Biochemist: The target is the chemotaxis protein CheW from Rhodobacterales.

Target sequence: MKLESLKQEAQITLVTMALGSQTLAIPASALREILDPLPVTRVPGAAPFVRHVVNVRGSVVPLANLKIALGITEDSVDERSRILVLELPLDGEPALVAIKADAVYEVATIETAGIERLPETASIWPPDFLIGLYKGPTGFVLLPDLPAIFSAQTAQVATA

Starting minibinder: HRSKKNRRKLSKFLLRILNSPKERYKKSNPTVTYIDDDGKIVEKTVQELDFANLDWDQFETIIKQLEAQ

Predicted complex (target, then binder):
Amino acid sequence: MKLESLKQEAQITLVTMALGSQTLAIPASALREILDPLPVTRVPGAAPFVRHVVNVRGSVVPLANLKIALGITEDSVDERSRILVLELPLDGEPALVAIKADAVYEVATIETAGIERLPETASIWPPDFLIGLYKGPTGFVLLPDLPAIFSAQTAQVATA
Amino acid sequence: HRSKKNRRKLSKFLLRILNSPKERYKKSNPTVTYIDDDGKIVEKTVQELDFANLDWDQFETIIKQLEAQ
């Protein structure tokens, strides 16, 4: 989803989370569950971004490592890690996936007029991975384009 | 027996991720043993598996065998 499409609505409800020292927001409409960390199983041959799966009540759900995609090398220092189960449009249809957050902060409804595009020269992220940012109570909040990240990071499935 | 309402419909994305072991083990194509949905012990090669129709216990059992080899 691009910023122009997002701004067709006056407001958006977001869930904010920590990833290293960054604060990110994802659409609340994509979030299905927030869980405590669960056991994971490695999938041999899967791309590093989605190398693991997690058992969500008997369903096999891919667990993505957003830190790989976003170049975040900081380890979690917060025992409040959570697994966020999301439904995203991937490969032309809804897909159930999971991500791990170092913490989950809050649900906030914001005016989309306050979301701004970050110039390509100001961002360390690939430009297609960031929808925009907005000013939150404790600093800027980054809004990633999760479908674009998943698509780019899984284009190379399976290696020896 | 598992009822049809308990069977998950898997997205194309998940199927692509779950089938990654087929590429990883394409040359060696090892054999794994697990218990099918009817309670029978079955033996299949990795290339014969339909990962989309495995439950969590079957999936984990197979992956543990592959990683032990």

Structural biologist: Nothing here is measured in a lab: the structures are predictions, and each effect is judged from the computed interface.

Biochemist: The first candidate changes the binder by S11H+E67W. What happens?

Structural biologist: S11, in a loop, rests against target E93 and A95, while E67 on helix 2 grazes target R42 and P44. The pair is predicted to be strongly deleterious. No reliable bound arrangement emerges; the larger side chains may fit poorly, but neither can be singled out.

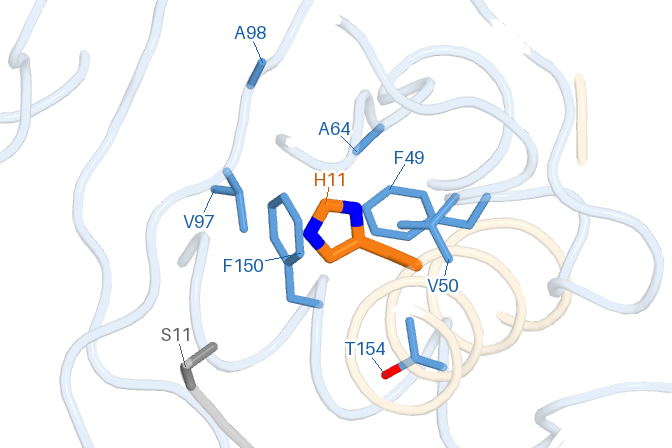
S11H on the parent's pose near target V97, F150 and T154, with the old side chain gray, the new one orange and target residues blue. Only one of the repeated predictions is pictured each time, with dashes for its possible hydrogen bonds; the text counts only contacts that most of the models share.

Biochemist: What about F13Q+I63L?

Structural biologist: F13 on helix 1 nestles among target P62, L90, D91, V97, F150 and T154, and I63 on helix 2 meets target T41 and P44. This candidate is predicted to be neutral. Q13 hydrogen-bonds to target D91, S151 and T154, and L63 keeps only P44. The new bonds may offset the lost aromatic packing and a lost salt bridge between binder R16 and target D91. The parent sequence, meaning the best so far, stays unchanged.

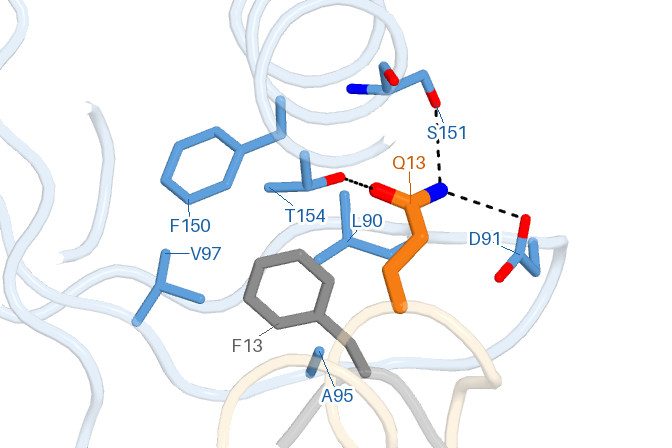
F13Q among target D91, F150, S151 and T154.

Biochemist: And E23V alone?

Structural biologist: E23, on helix 1, has no persistent contact with CheW. The mutation comes out far behind in the prediction, with no dependable placement of the binder. Contacts don't explain this; perhaps glutamate's charge or its greater helix propensity matters.

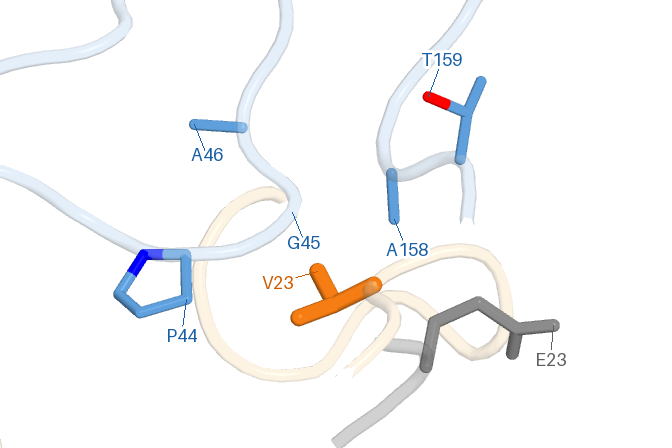
E23V on the parent's pose, with target P44, G45 and A46.

Biochemist: How does S11L+E60R fare?

Structural biologist: S11 lies against target E93 and A95, and E60 on helix 2 just brushes target T41. The pair is predicted to be deleterious. L11 keeps the same partners and R60 settles against T41, but binder K12 loses its backbone hydrogen bond to target E93, and binder R16 loses its salt bridge to target D91 and a hydrogen bond to T154. Those polar losses plausibly outweigh the added packing.

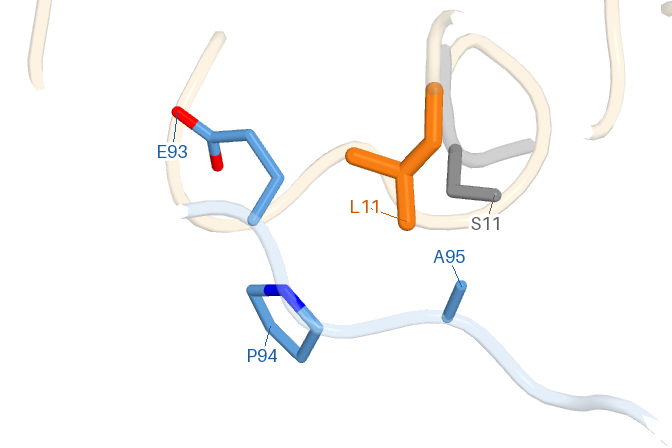
S11L beside target E93, P94 and A95.

Biochemist: What does R8K+E67R do?

Structural biologist: Loop residue R8 has no regular partner on CheW, and E67 skims target R42 and P44. This candidate comes out behind in the prediction. K8 remains unengaged, while R67 leans on P44. A positive charge so near target R42 may be unfavorable.

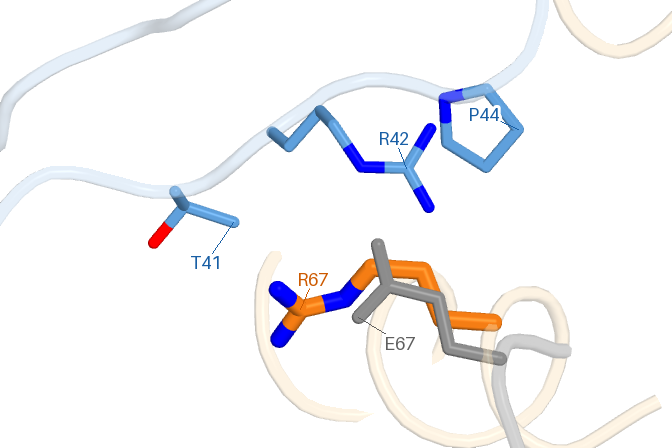
E67R near target T41, R42 and P44.

Biochemist: And F13L+E23H?

Structural biologist: F13 occupies the largely hydrophobic pocket around target L90, V97 and F150, whereas E23 makes no lasting contact. Together the mutations are predicted to be strongly deleterious, and the binder's position becomes uncertain. Leucine may underfill the pocket, but replacing E23 alone is already costly, so F13L need not be responsible.

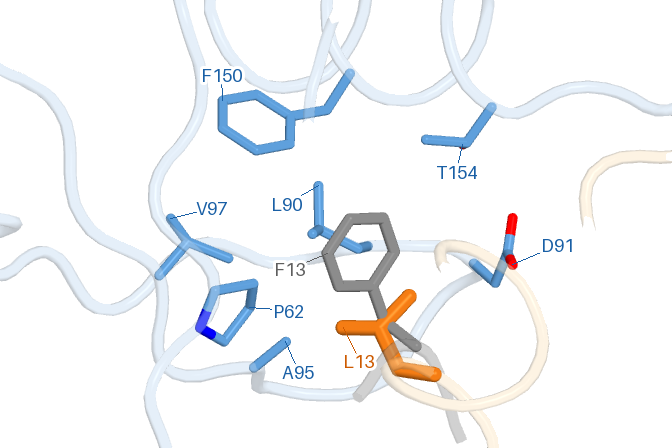
F13L among target P62, L90, V97 and F150.

Biochemist: What happens with K12Y+W56K?

Structural biologist: K12 on helix 1 touches target E93 and hydrogen-bonds to it through the backbone. W56 on helix 2 covers target T41, V53, V54, N55 and V60. The candidate comes out far behind in the prediction, without a trustworthy complex. Lysine seems a poor substitute for a broad ring on these valine-rich strands, though K12Y may contribute.

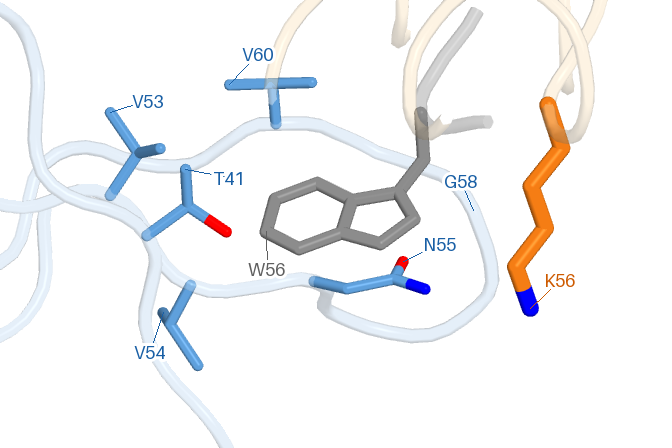
W56K on the parent's pose, with target V53, V54, N55 and V60.

Biochemist: How about R16Q+E23I?

Structural biologist: R16 on helix 1 forms a salt bridge with target D91 and hydrogen bonds with target T154; E23 has no stable partner there. The pair is predicted to be strongly deleterious, leaving no clear binding mode. Glutamine cannot form that salt bridge, but the change at E23 again prevents assigning the loss.

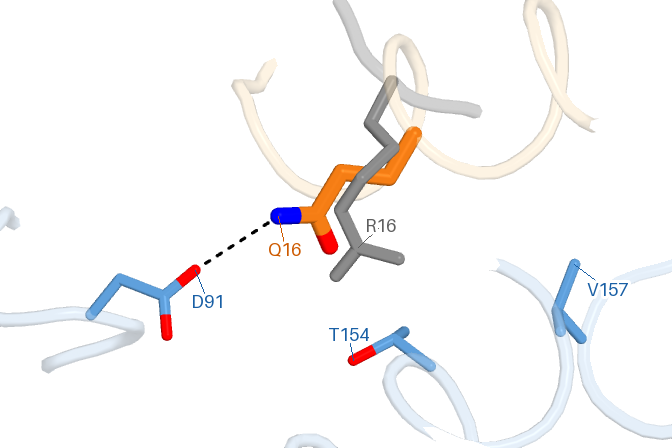
R16Q near target D91, T154 and V157.

Biochemist: What about I63L+E67D?

Structural biologist: I63 sits against target T41 and P44, and E67 only lightly meets target R42 and P44. This candidate comes out far ahead in the prediction and becomes the parent sequence. L63 rests on T41, while D67 lies against R42 and forms a salt bridge with it. The shorter acid probably positions its charge better. I63L also appears in a neutral pair, which points toward E67D without isolating it.

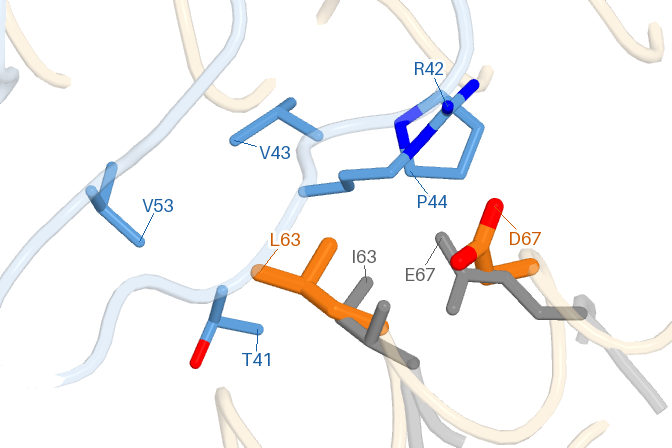
I63L+E67D alongside target T41, R42, V43 and P44.

Biochemist: From that parent sequence, what does R8P+L14Q do?

Structural biologist: Here R8 touches target L96, and L14 on helix 1 meets target V60 and P62. The pair is predicted to be beneficial, and both mutations carry forward. P8 lies against target G58 and S59. Q14 contacts target P62 and L96 and hydrogen-bonds to the backbone of V60 and L96. Proline may stiffen the loop, and glutamine may satisfy exposed strand backbone; either could help.

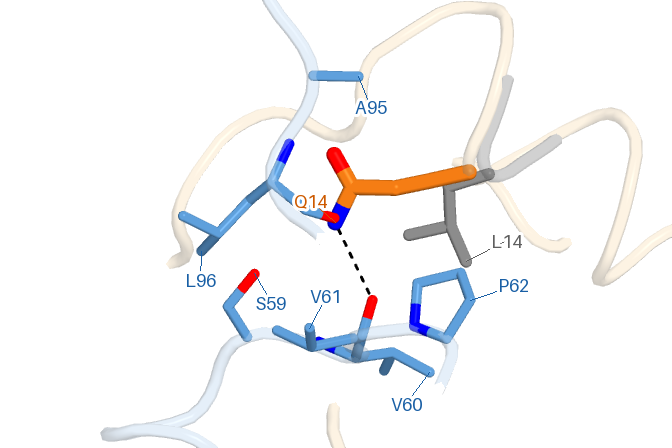
L14Q beside target V60, P62 and L96.

Biochemist: And F59Y?

Structural biologist: F59, on helix 2, now leans on target V60. The mutation is predicted to be deleterious. Y59 keeps V60 and adds target V53, although binder P21 loses target P44. The contacts give no clear explanation; the hydroxyl may be awkward in nonpolar surroundings.

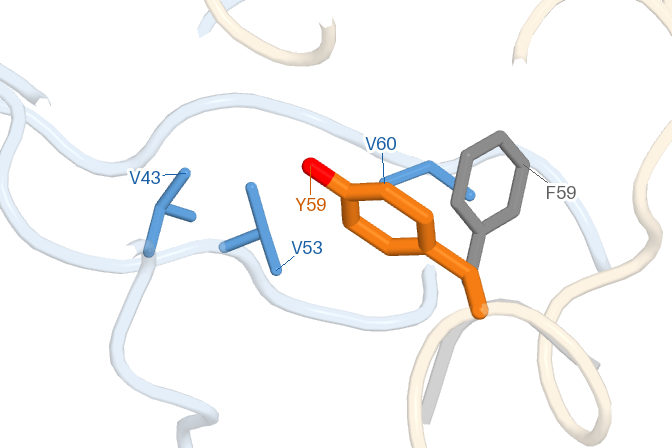
F59Y near target V43, V53 and V60.

Biochemist: How does L66Y fare?

Structural biologist: L66 on helix 2 scarcely reaches target P44. This candidate comes out behind in the prediction. Y66 makes fuller contact with P44, but binder D67 loses its packing and salt bridge with target R42. The ring seems to gain its contact at the expense of a more useful one.

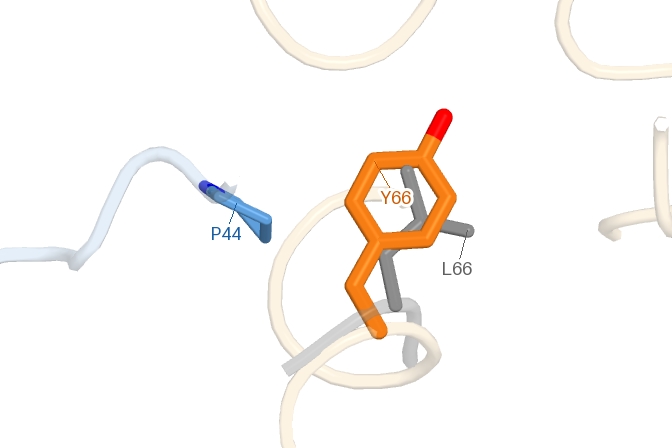
L66Y beside target P44.

Biochemist: What happens with Q14A+S20Q?

Structural biologist: Q14 bonds to the backbone of target V60 and L96, and S20 on helix 1 fits against target G45 and A46. The pair is predicted to be deleterious. A14 touches only target P62, and Q20 only A46. Alanine may be too short to span the strands, or glutamine too large beside that loop.

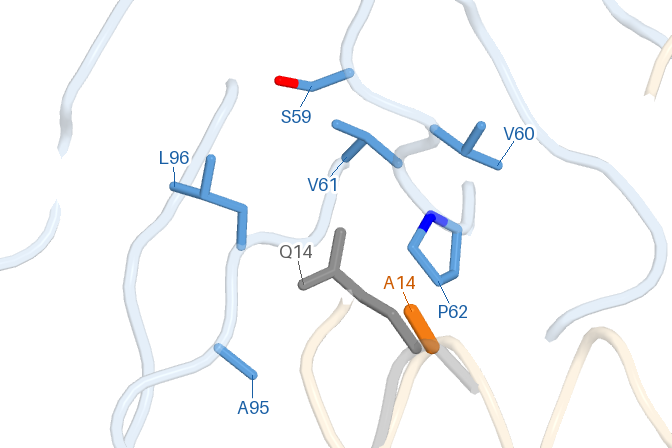
Q14A with target V60, P62 and L96.

Biochemist: And F59I?

Structural biologist: F59 rests on target V60. The mutation comes out ahead in the prediction and joins the parent sequence. I59 hardly contacts V60, while binder L63 gains target V43. That gain also occurs with F59Y, so it cannot by itself explain the result. A smaller aliphatic side chain may simply let helix 2 sit more comfortably.

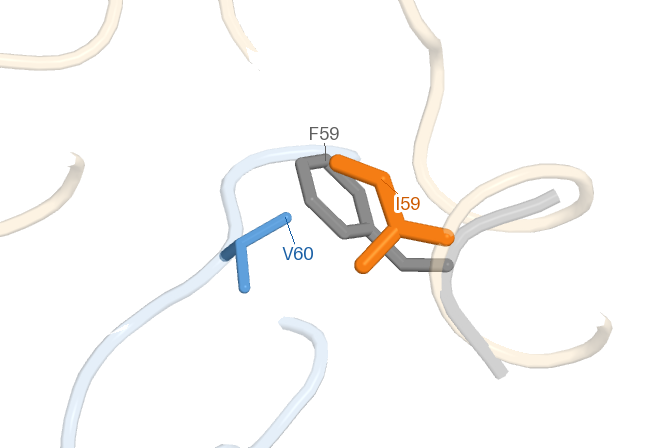
F59I beside target V60.

Biochemist: What does I17V+K40N do?

Structural biologist: I17 on helix 1 meets target V50 and P62, while K40 on strand 2 has no consistent target contact. The candidate is predicted to be neutral and is not kept. V17 retains both partners and N40 gains none, suggesting that a slightly smaller hydrophobic residue suffices at position 17.

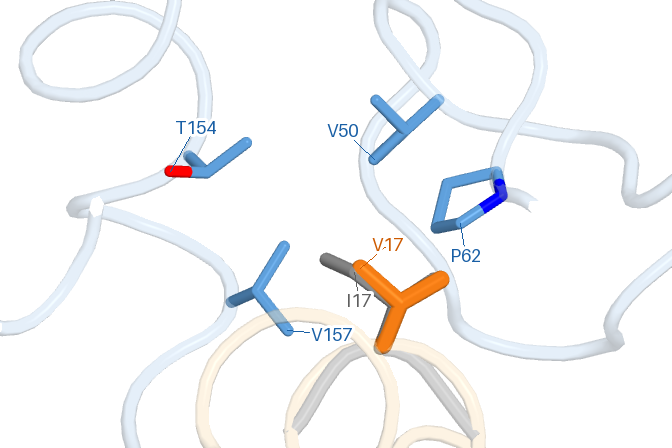
I17V near target V50, P62 and T154.

Biochemist: How about S11N+P21Y?

Structural biologist: S11 contacts target E93 and A95, and P21 on helix 1 tucks against target V43 and P44. This pair comes out far behind in the prediction. N11 keeps A95 and bonds to the backbone of target P94, while Y21 meets P44 through packing and a backbone-to-backbone hydrogen bond. However, binder R24 and Y25 both lose P44, and binder Q14 loses target L96. Tyrosine may displace its neighbors, though S11N could share the blame.

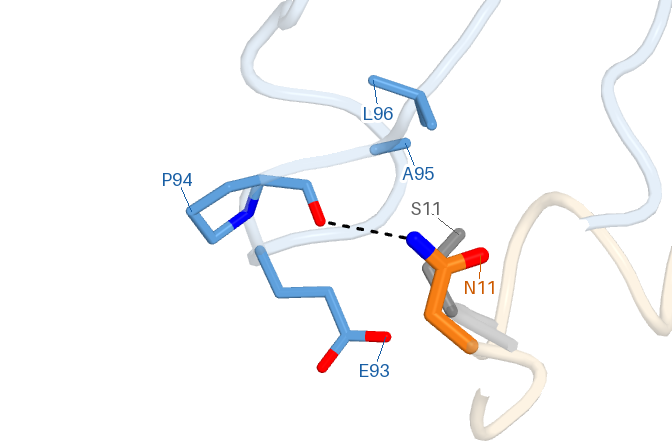
S11N beside target E93, P94, A95 and L96.

Biochemist: And Q14M by itself?

Structural biologist: Q14 now hydrogen-bonds to target S59 and the V60 backbone, and touches P62 and L96. The mutation is predicted to be neutral, so glutamine stays. M14 spreads across target V53, V60, V61 and P62, suggesting that nonpolar packing can replace those hydrogen bonds.

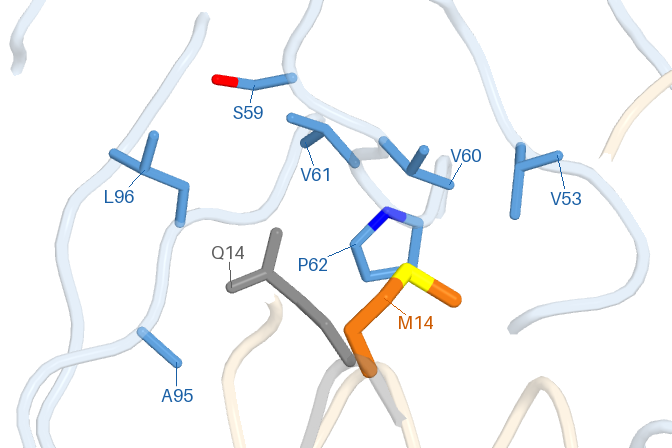
Q14M among target V53, V60, V61 and P62.

Biochemist: What about L10Q+Q14L?

Structural biologist: Loop residue L10 lies on target V60, and Q14 bonds to target S59 and V60. The candidate comes out level in the prediction and is not adopted. Q10 only brushes V60, while L14 contacts target V60 and P62. Leucine's apparent adequacy hints that R8P contributes to the earlier gain, although the surrounding sequence differs.

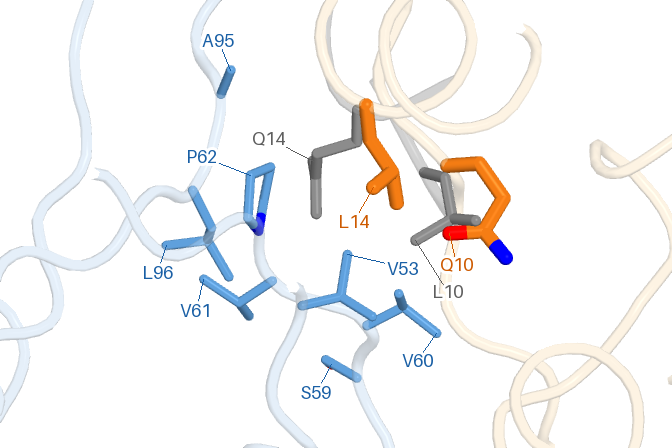
L10Q+Q14L with target S59, V60, P62 and L96.

Biochemist: How does L18I+W56Y fare?

Structural biologist: L18 on helix 1 touches target V60, and W56 covers target V53, V54, N55 and V60. The pair is predicted to be neutral, leaving the parent sequence in place. Both new residues keep those partners, and Y56 adds a hydrogen bond to target T41. Another aromatic ring apparently covers this surface adequately.

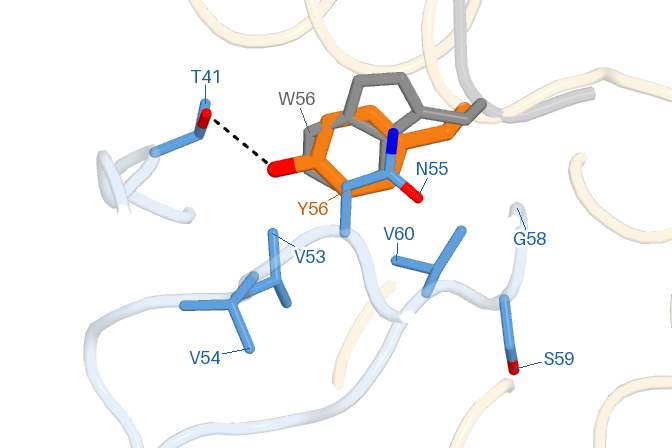
W56Y near target T41, V53, N55 and V60.

Biochemist: Which design is best overall?

Structural biologist: The one carrying R8P+L14Q+F59I+I63L+E67D. It comes out far ahead of the start in the prediction, with a confidently modelled interface.

Its sequence: HRSKKNRPKLSKFQLRILNSPKERYKKSNPTVTYIDDDGKIVEKTVQELDFANLDWDQIETILKQLDAQ

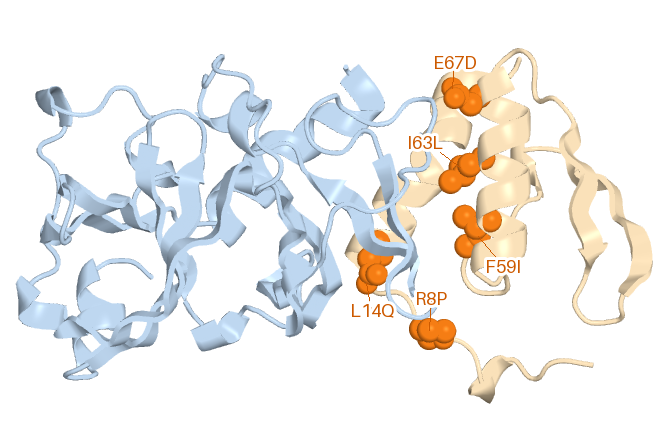
The whole final complex, with CheW pale blue, the binder pale orange and side chains that differ from the start as orange spheres.

Biochemist: So what does CheW want from a binder?

Structural biologist: The predictions favor hydrophobic coverage bordered by matched charges. On binder helix 1, F13 fills the pocket around target L90, V97 and F150, although a hydrogen-bonding glutamine is tolerated in one pair. Binder R16 pairs with target D91, and binder K12 holds target E93. Position 14 accepts glutamine, methionine or leucine, and positions 17 and 18 suit aliphatic residues. Compact residues at binder 11, 20 and 21 and proline at 8 also look preferable, though that evidence comes only from paired mutations.

On helix 2, the predictions favor an aromatic at 56 over the target's valine-rich strands, isoleucine rather than a ring at 59, and leucine at 63 together with aspartate at 67 beside target R42. The best design retains that R42 contact, though not a clear salt bridge. They disfavor tyrosine at binder 59 or 66 and, less certainly, a positive charge at 56 or 67. They also favor keeping binder E23, whose importance its contacts do not reveal.